User: The target is an EVE domain-containing protein from Alphaproteobacteria.

Target sequence: MTTRYWIGVASRDHVKAAESGGFCQFRHGRTAPIRRLSTGDGVVYYSPRERMGEGAYVRAFTAIGEIRSGTAYHAEQSACFDPWRRDVDYRSANDAPIAPLLGQLSFVRENPNWGLLMRQGFFEITQTDFDAIAKAMGKRPPSPAGGVE

Starting antibody Fv, each chain numbered sequentially: VH: EVQLQESGPSLVKPSQTLSLTCSVTGDSINPVRQSWIRKFPGNKLEYMGYILKNGKTSYHPSLKSRISITRDTSKNQYYLQLNSVTTEDTATYYCASRSDGVWGAGTTVTVSS VL: DIVLTQSPATLSVTPGDSVSLSCRASQSIDKGLHWYQQKSHESPRLLIKYASKLLSGIPSRFSGSGSGTDFTLSINSVETEDFGMYFCQQDQSYPYTFGGGTKLEIK

Folding the sequences together gives this model.
Amino acid sequence: MTTRYWIGVASRDHVKAAESGGFCQFRHGRTAPIRRLSTGDGVVYYSPRERMGEGAYVRAFTAIGEIRSGTAYHAEQSACFDPWRRDVDYRSANDAPIAPLLGQLSFVRENPNWGLLMRQGFFEITQTDFDAIAKAMGKRPPSPAGGVE
Amino acid sequence: EVQLQESGPSLVKPSQTLSLTCSVTGDSINPVRQSWIRKFPGNKLEYMGYILKNGKTSYHPSLKSRISITRDTSKNQYYLQLNSVTTEDTATYYCASRSDGVWGAGTTVTVSS
Amino acid sequence: DIVLTQSPATLSVTPGDSVSLSCRASQSIDKGLHWYQQKSHESPRLLIKYASKLLSGIPSRFSGSGSGTDFTLSINSVETEDFGMYFCQQDQSYPYTFGGGTKLEIK
Repeated sequence: MTTRYWIGVASRDHVKAAESGGFCQFRHGRTAPIRRLSTGDGVVYYSPRERMGEGAYVRAFTAIGEIRSGTAYHAEQSACFDPWRRDVDYRSANDAPIAPLLGQLSFVRENPNWGLLMRQGFFEITQTDFDAIAKAMGKRPPSPAGGVE
Repeated sequence: EVQLQESGPSLVKPSQTLSLTCSVTGDSINPVRQSWIRKFPGNKLEYMGYILKNGKTSYHPSLKSRISITRDTSKNQYYLQLNSVTTEDTATYYCASRSDGVWGAGTTVTVSS
Repeated sequence: DIVLTQSPATLSVTPGDSVSLSCRASQSIDKGLHWYQQKSHESPRLLIKYASKLLSGIPSRFSGSGSGTDFTLSINSVETEDFGMYFCQQDQSYPYTFGGGTKLEIK
């Protein structure tokens, strides 16, 4: 009954593909993360890098939304990869670097090895943490001439 | 702030094609899901379909044979085309962005000879 | 198609009253139920998603509850700005459908 909130970890290019298709998948398409999701749960993606294995760092939250109504499904993504997915109501949002948020996020403050947690690729967070991330992603990033939110 | 504005003809003759445009403006544009909804006389609402950012569409089954939703991402415009209209297609047509619950003001289309 | 039945069709109240609006689905829609408000001469406004999730900027006097087939929108201490039409909408199963609406009007 209670809404839960989740972080998934994927490279930014994979996150933007998932966002563009209105779905989520986690931990290399495994069913276990998907089965834990309920309609209306909050989901946010963190991206360490632009592409998997590439040197370009992103270190930002890159997509945010709610789990849509419906059920889990099995999708054909490539010849050898059929991930489990749920559809997501993604919000209009901006990338938000994690660095300014580190002092606020309880999963960071209360877990000295939070980097290991990020490497697991999918984990639950508090509503307070989700809301802090959502607020940061609602702000427009500065441009060379200075952005306004 | 995101704003949506529908435009197109207010009168269409039966058997013709209804074509509407939704223009999206504002600082946070490029919605993942863009929808068309219509409201009939008597306040009955019908969800017509949507287009995703990757171009995938989904349509109401009763409209599937005559509806097309397309987009031009360079113009931030979304289009509704409804072929072979009848007087039963008379309605106010809305475009909507689902994620923030933002709807356009709507445009009233009358189908009449 | 999933039919959403809203009741009552019209609800006449005095400002300050607390009210409940009902939406009943013809089959289970889990929590895939959303509430919209439409005032005269305005476009619809989303109030609540997924049965109970209040959108940012919506007054806390609005709340939603339910799952499965029976859903309720509650307004605690109605204000004059709350009068208008209220629609429920489901997106659990395609085609997505709306209820017929409840008109909230001043007594």

Expert: All structures and effects here come from computation, not experiment.

User: Might a mutant combining VH R98I and D100G with VL G32V and Q92L be expected to bind more poorly?

Expert: Yes, far poorer binding is expected, with no reliable pose. Originally, VH Arg98 forms a salt bridge with target Asp89 and VL Gln92 rests against target Ser69, while VH Asp100 and VL Gly32 only graze the surface. No single change can be blamed from this mutant.

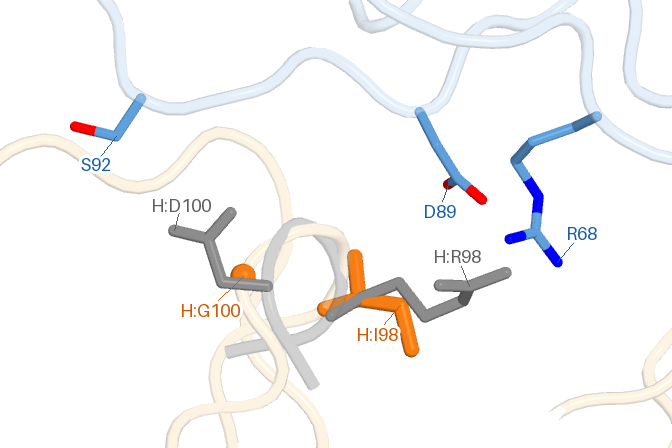
VH R98I and D100G near target Arg68, Asp89 and Ser92, with old side chains gray, new ones orange and target residues blue. Throughout, dashed lines are the polar contacts of just the one model drawn; the discussion ignores those that don't recur across predictions.

User: Suppose someone swaps in VH L52G. Would that be an upgrade?

Expert: No, a large predicted downgrade. Leu52 in CDR-H2 lies against target Gly21. Glycine probably leaves that patch uncovered and loosens the loop, and no convincing complex emerges.

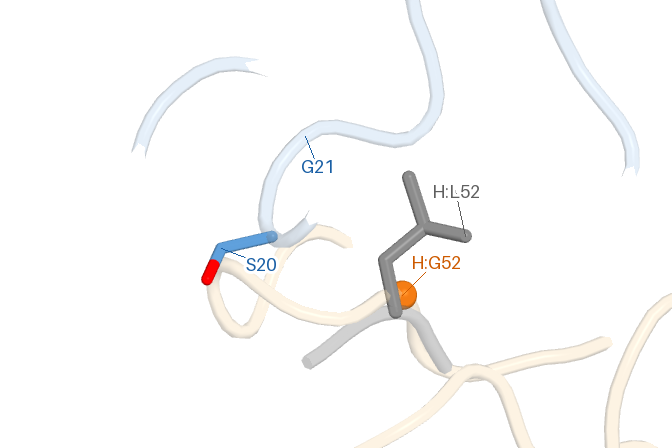
VH L52G, laid onto the earlier design's pose, near target Ser20 and Gly21.

User: Give a verdict on VL G32V alone: tighter, looser or the same?

Expert: Much looser, by prediction, with no dependable pose. Gly32 in CDR-L1 skims target Thr39 and Ser69, so a branched side chain may lack room. This change could suffice to explain the first mutant's result.

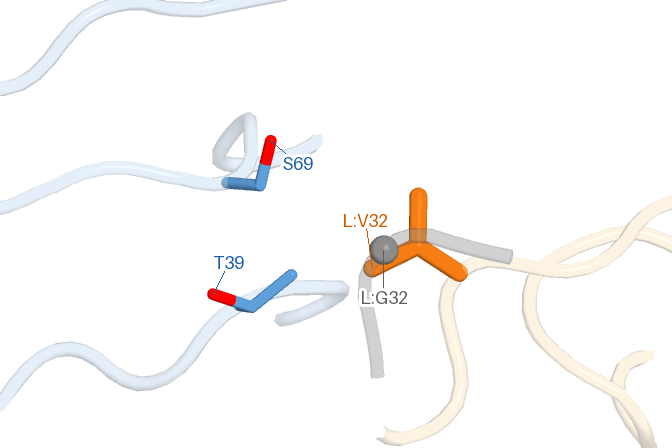
VL G32V near target Thr39 and Ser69.

User: Predict the direction in which VL Y96N shifts affinity.

Expert: Downward; predicted affinity drops sharply. Tyr96 in CDR-L3 hydrogen-bonds to target Arg68. Asparagine yields no trustworthy pose, so it is unclear whether the lost bond or something about asparagine itself is responsible.

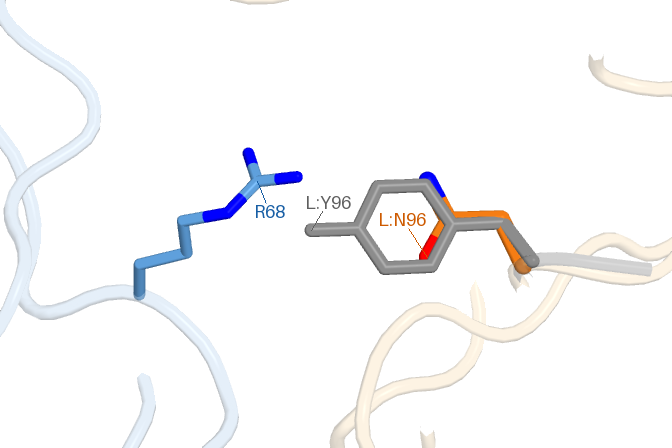
VL Y96N near target Arg68.

User: Might VH R98F be expected to bind more poorly?

Expert: No; it should bind better in the model, and becomes the running best. Arg98 in CDR-H3 pairs with target Asp89 but also sits near the positive target Arg68. Phenylalanine makes no consistent contact here, so relief of that repulsion plausibly outweighs the lost salt bridge.

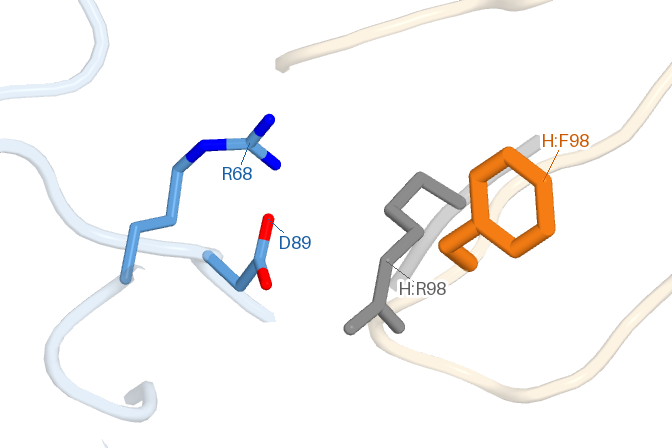
VH R98F near target Arg68 and Asp89.

User: Would swapping in VL Y50T be an upgrade?

Expert: No, a large computed downgrade, without a credible pose. Tyr50 in CDR-L2 spreads over target Thr39, Gly40, Glu66 and Arg68 and hydrogen-bonds to target Asp89. Threonine is presumably too short to do both jobs.

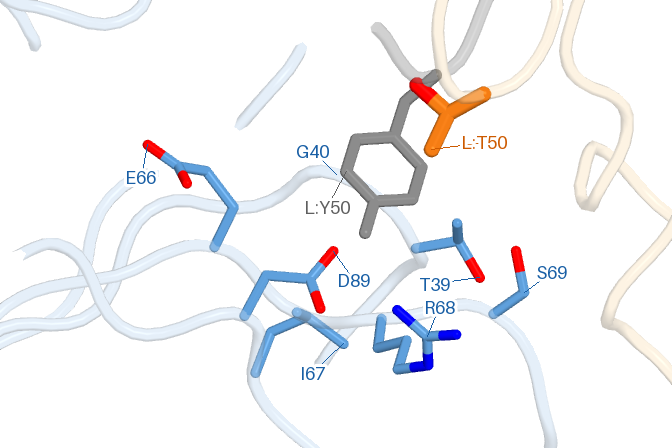
VL Y50T near target Thr39, Gly40, Glu66, Arg68 and Asp89.

User: What is the verdict on VH N54T?

Expert: About the same predicted binding, so it is not kept. Asn54 in CDR-H2 touches target Ser20 and Gly21 and shares a backbone hydrogen bond with the serine. Threonine keeps only the Ser20 packing, but a new hydrogen bond from VH Asn30 to target Glu19 may compensate.

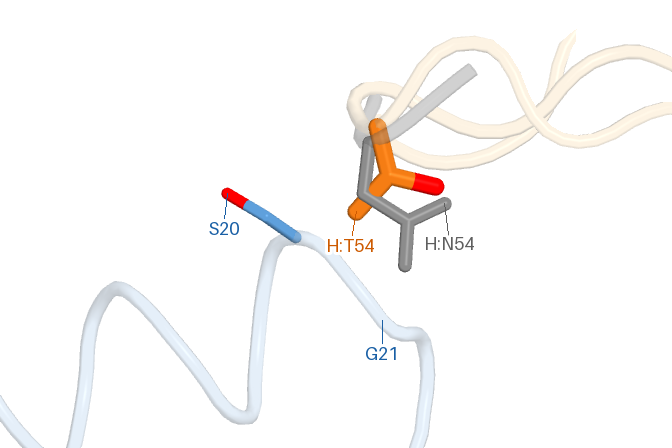
VH N54T near target Ser20 and Gly21.

User: Which way does VH S99A shift affinity?

Expert: Upward; predicted affinity rises, making this the running best. Ser99 in CDR-H3 only brushes target Tyr90 and Arg91, whereas alanine settles against target Asp89. VH Asn30 gains contacts with target Glu19 and Ser92, while VL Asp30 and Lys31 lose hydrogen bonds. Shedding an underused hydroxyl may let the loop sit more snugly.

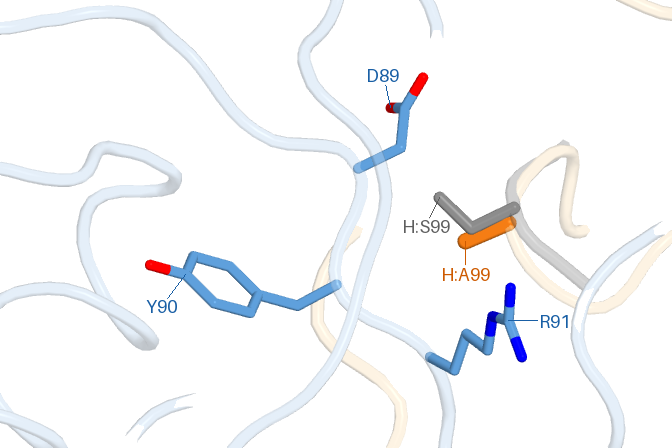
VH S99A near target Asp89, Tyr90 and Arg91.

User: Might VL Q92Y be expected to bind more poorly?

Expert: No; modelled binding is similar, and the running best stands. Gln92 in CDR-L3 lightly touches target Ser69 and Gly70, and tyrosine merely grazes that serine. The ring apparently finds little to cover, and new contacts from VH Asp27 and Ser28 bring no net gain.

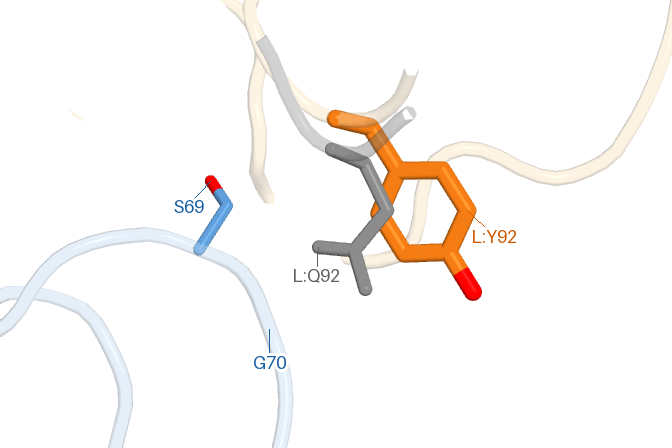
VL Q92Y near target Ser69 and Gly70.

User: Suppose VH I29L, V32A and Q34M go in with VL L55E. Is that an upgrade?

Expert: Yes, a predicted upgrade, and all four carry forward. In CDR-H1, Ala32 touches target Glu19 and Tyr90 more lightly than valine does, position 29 still skims target Ser92, and position 34 still has no stable contact. VL Glu55 newly grazes target Ser143. VH Lys53 gains a salt bridge with target Glu19 as VH Asn30 loses its bond there. That bridge may help, but no one change can take the credit.

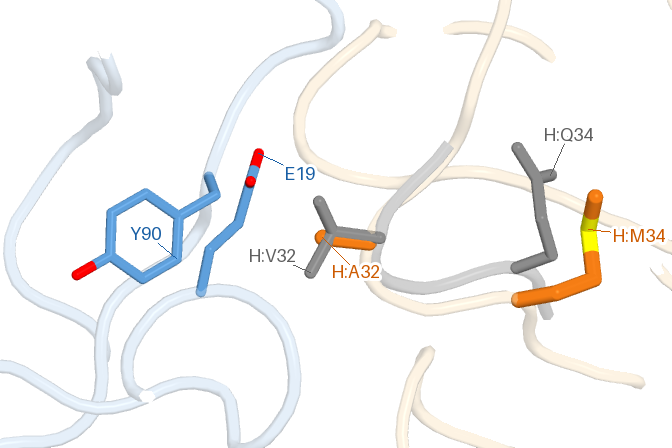
VH V32A and Q34M near target Glu19 and Tyr90.

User: Give a verdict on VH D100N: tighter, looser or the same?

Expert: Looser, by prediction. Asp100 in CDR-H3 hydrogen-bonds to the backbone and side chain of target Ser92. Asparagine keeps both bonds and adds packing against target Arg91, so the contacts do not explain the drop. The negative charge may matter near that arginine.

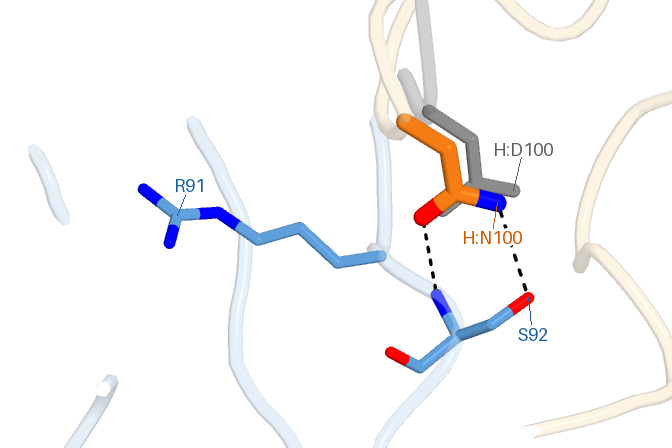
VH D100N near target Arg91 and Ser92.

User: Predict how VH N30L and R33D with VL S56H and D91W shift affinity.

Expert: Downward; predicted affinity falls steeply. VH position 30 loses its backbone hydrogen bond to target Ser92, VH 33 leaves target Arg68, and VL 56 loses slight contact with target Ser143. VL Trp91 lies against target Arg68 and bonds to target Asp89, replacing aspartate's bond to target Ser69. The losses seem to dominate, though their shares are unknown.

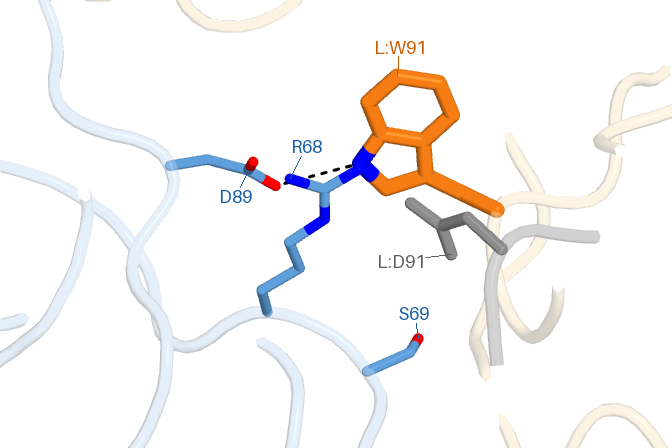
VL D91W near target Arg68, Ser69 and Asp89.

User: Might VL Y96S be expected to bind more poorly?

Expert: No; computed binding is similar, and tyrosine stays. Serine loses the hydrogen bond to target Arg68, but VL Asp91 forms a salt bridge with that arginine, perhaps compensating. The tyrosine's bond thus looks replaceable, and why asparagine fares so much worse remains unexplained.

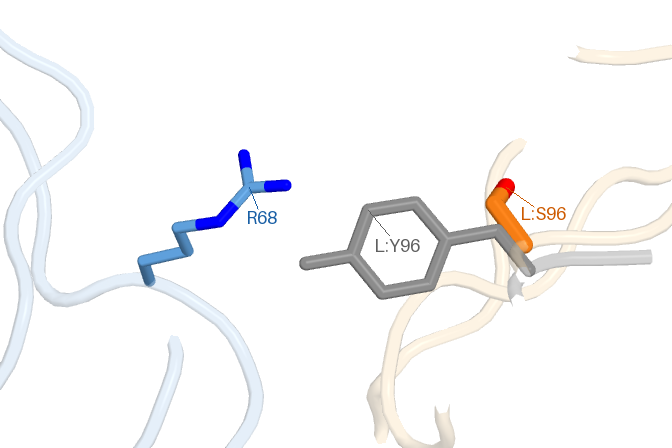
VL Y96S near target Arg68.

User: Would swapping in VH S28E be an upgrade?

Expert: No, the prediction is more of a wash, so it is left out. Ser28 in CDR-H1 just reaches target Ser92. Glutamate also brushes target Arg140, but forms no salt bridge despite the opposite charges.

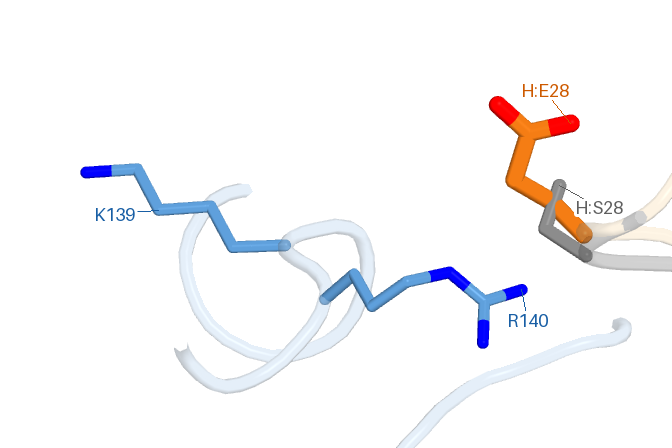
VH S28E near target Lys139 and Arg140.

User: What is the verdict on VH S28Y with VL Y50S, K53Y and S56R?

Expert: Far looser in the prediction, with no reliable pose. VH Ser28 and VL Ser56 are peripheral, but VL Tyr50 covers a broad patch, and VL Lys53 bonds to the backbone of target Gly40 and pairs with target Glu66. Losing Tyr50 is a likely contributor, given Y50T, although this mutant cannot separate the four.

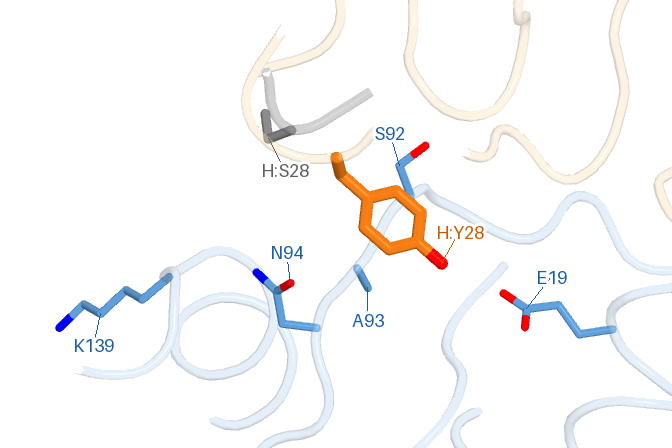
VH S28Y near target Glu19, Ser92, Ala93, Asn94 and Lys139.

User: Which way does VH F98I shift affinity?

Expert: Neither; predicted affinity is about unchanged, and phenylalanine stays. In the running best, Phe98 rests against target Asp89, whereas isoleucine has no lasting contact. Their similar showing suggests that removing arginine's charge matters more than adding a ring.

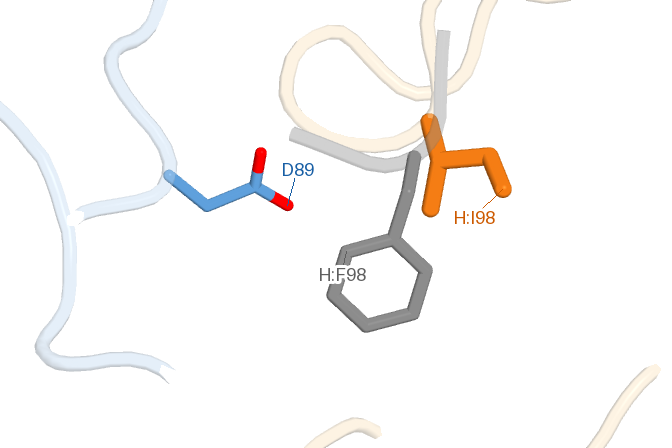
VH F98I near target Asp89.

User: Might VH S28D be expected to bind more poorly?

Expert: No; expected binding is similar, and serine stays. Like glutamate, aspartate retains the faint contact with target Ser92 and only grazes target Arg140, so an acid here seems to add little.

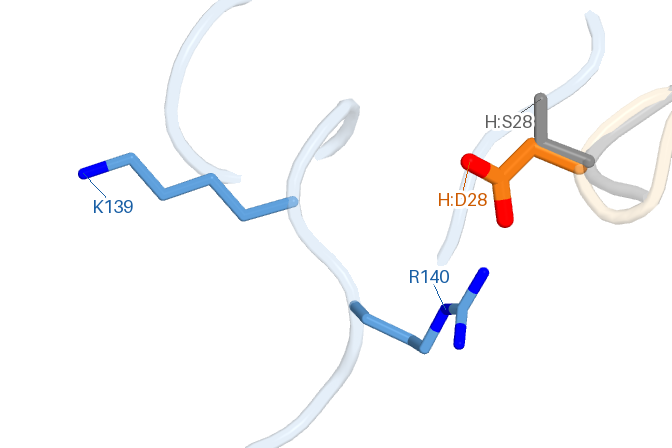
VH S28D near target Lys139 and Arg140.

User: Which design is best overall?

Expert: The one carrying VH I29L, V32A, Q34M, R98F and S99A with VL L55E. It has a confidently modelled interface and far better predicted binding than the start.

Its sequence is: VH: EVQLQESGPSLVKPSQTLSLTCSVTGDSLNPARMSWIRKFPGNKLEYMGYILKNGKTSYHPSLKSRISITRDTSKNQYYLQLNSVTTEDTATYYCASFADGVWGAGTTVTVSS VL: DIVLTQSPATLSVTPGDSVSLSCRASQSIDKGLHWYQQKSHESPRLLIKYASKLESGIPSRFSGSGSGTDFTLSINSVETEDFGMYFCQQDQSYPYTFGGGTKLEIK

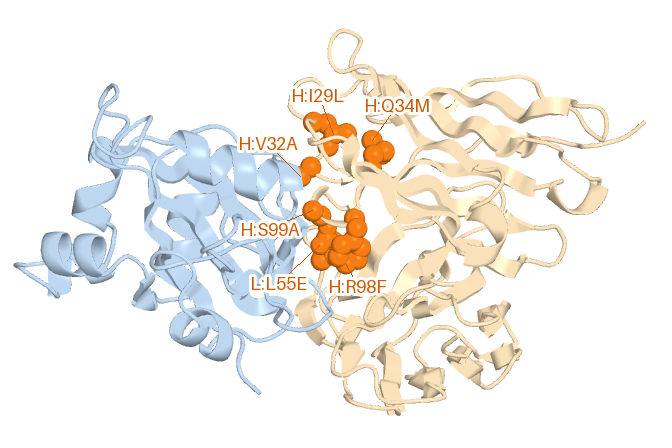
The final complex, with the target pale blue, the binder pale orange and side chains that differ from the start as orange spheres.

User: What does this target want from a binder?

Expert: The predictions favor tyrosine at VL 50, covering target Thr39, Gly40 and Glu66 and bonding to target Asp89, with glycine at VL 32 close by. In CDR-H3, they favor an uncharged, hydrophobic residue at 98, alanine at 99, and aspartate at 100 to engage target Ser92. VH Leu52 supplies packing against target Gly21.

The best model also pairs VL Lys49 and Lys53 with target Glu66, and VH Lys53 with target Glu19, though none is tested alone. VH 28, VH 54 and VL 92 tolerate the single changes tried, and VL 96 accepts tyrosine or serine.

The predictions argue against shrinking VL Tyr50 or VH Leu52, and against valine at VL 32, asparagine at VL 96 or VH 100, and arginine at VH 98, where its positive charge sits near target Arg68.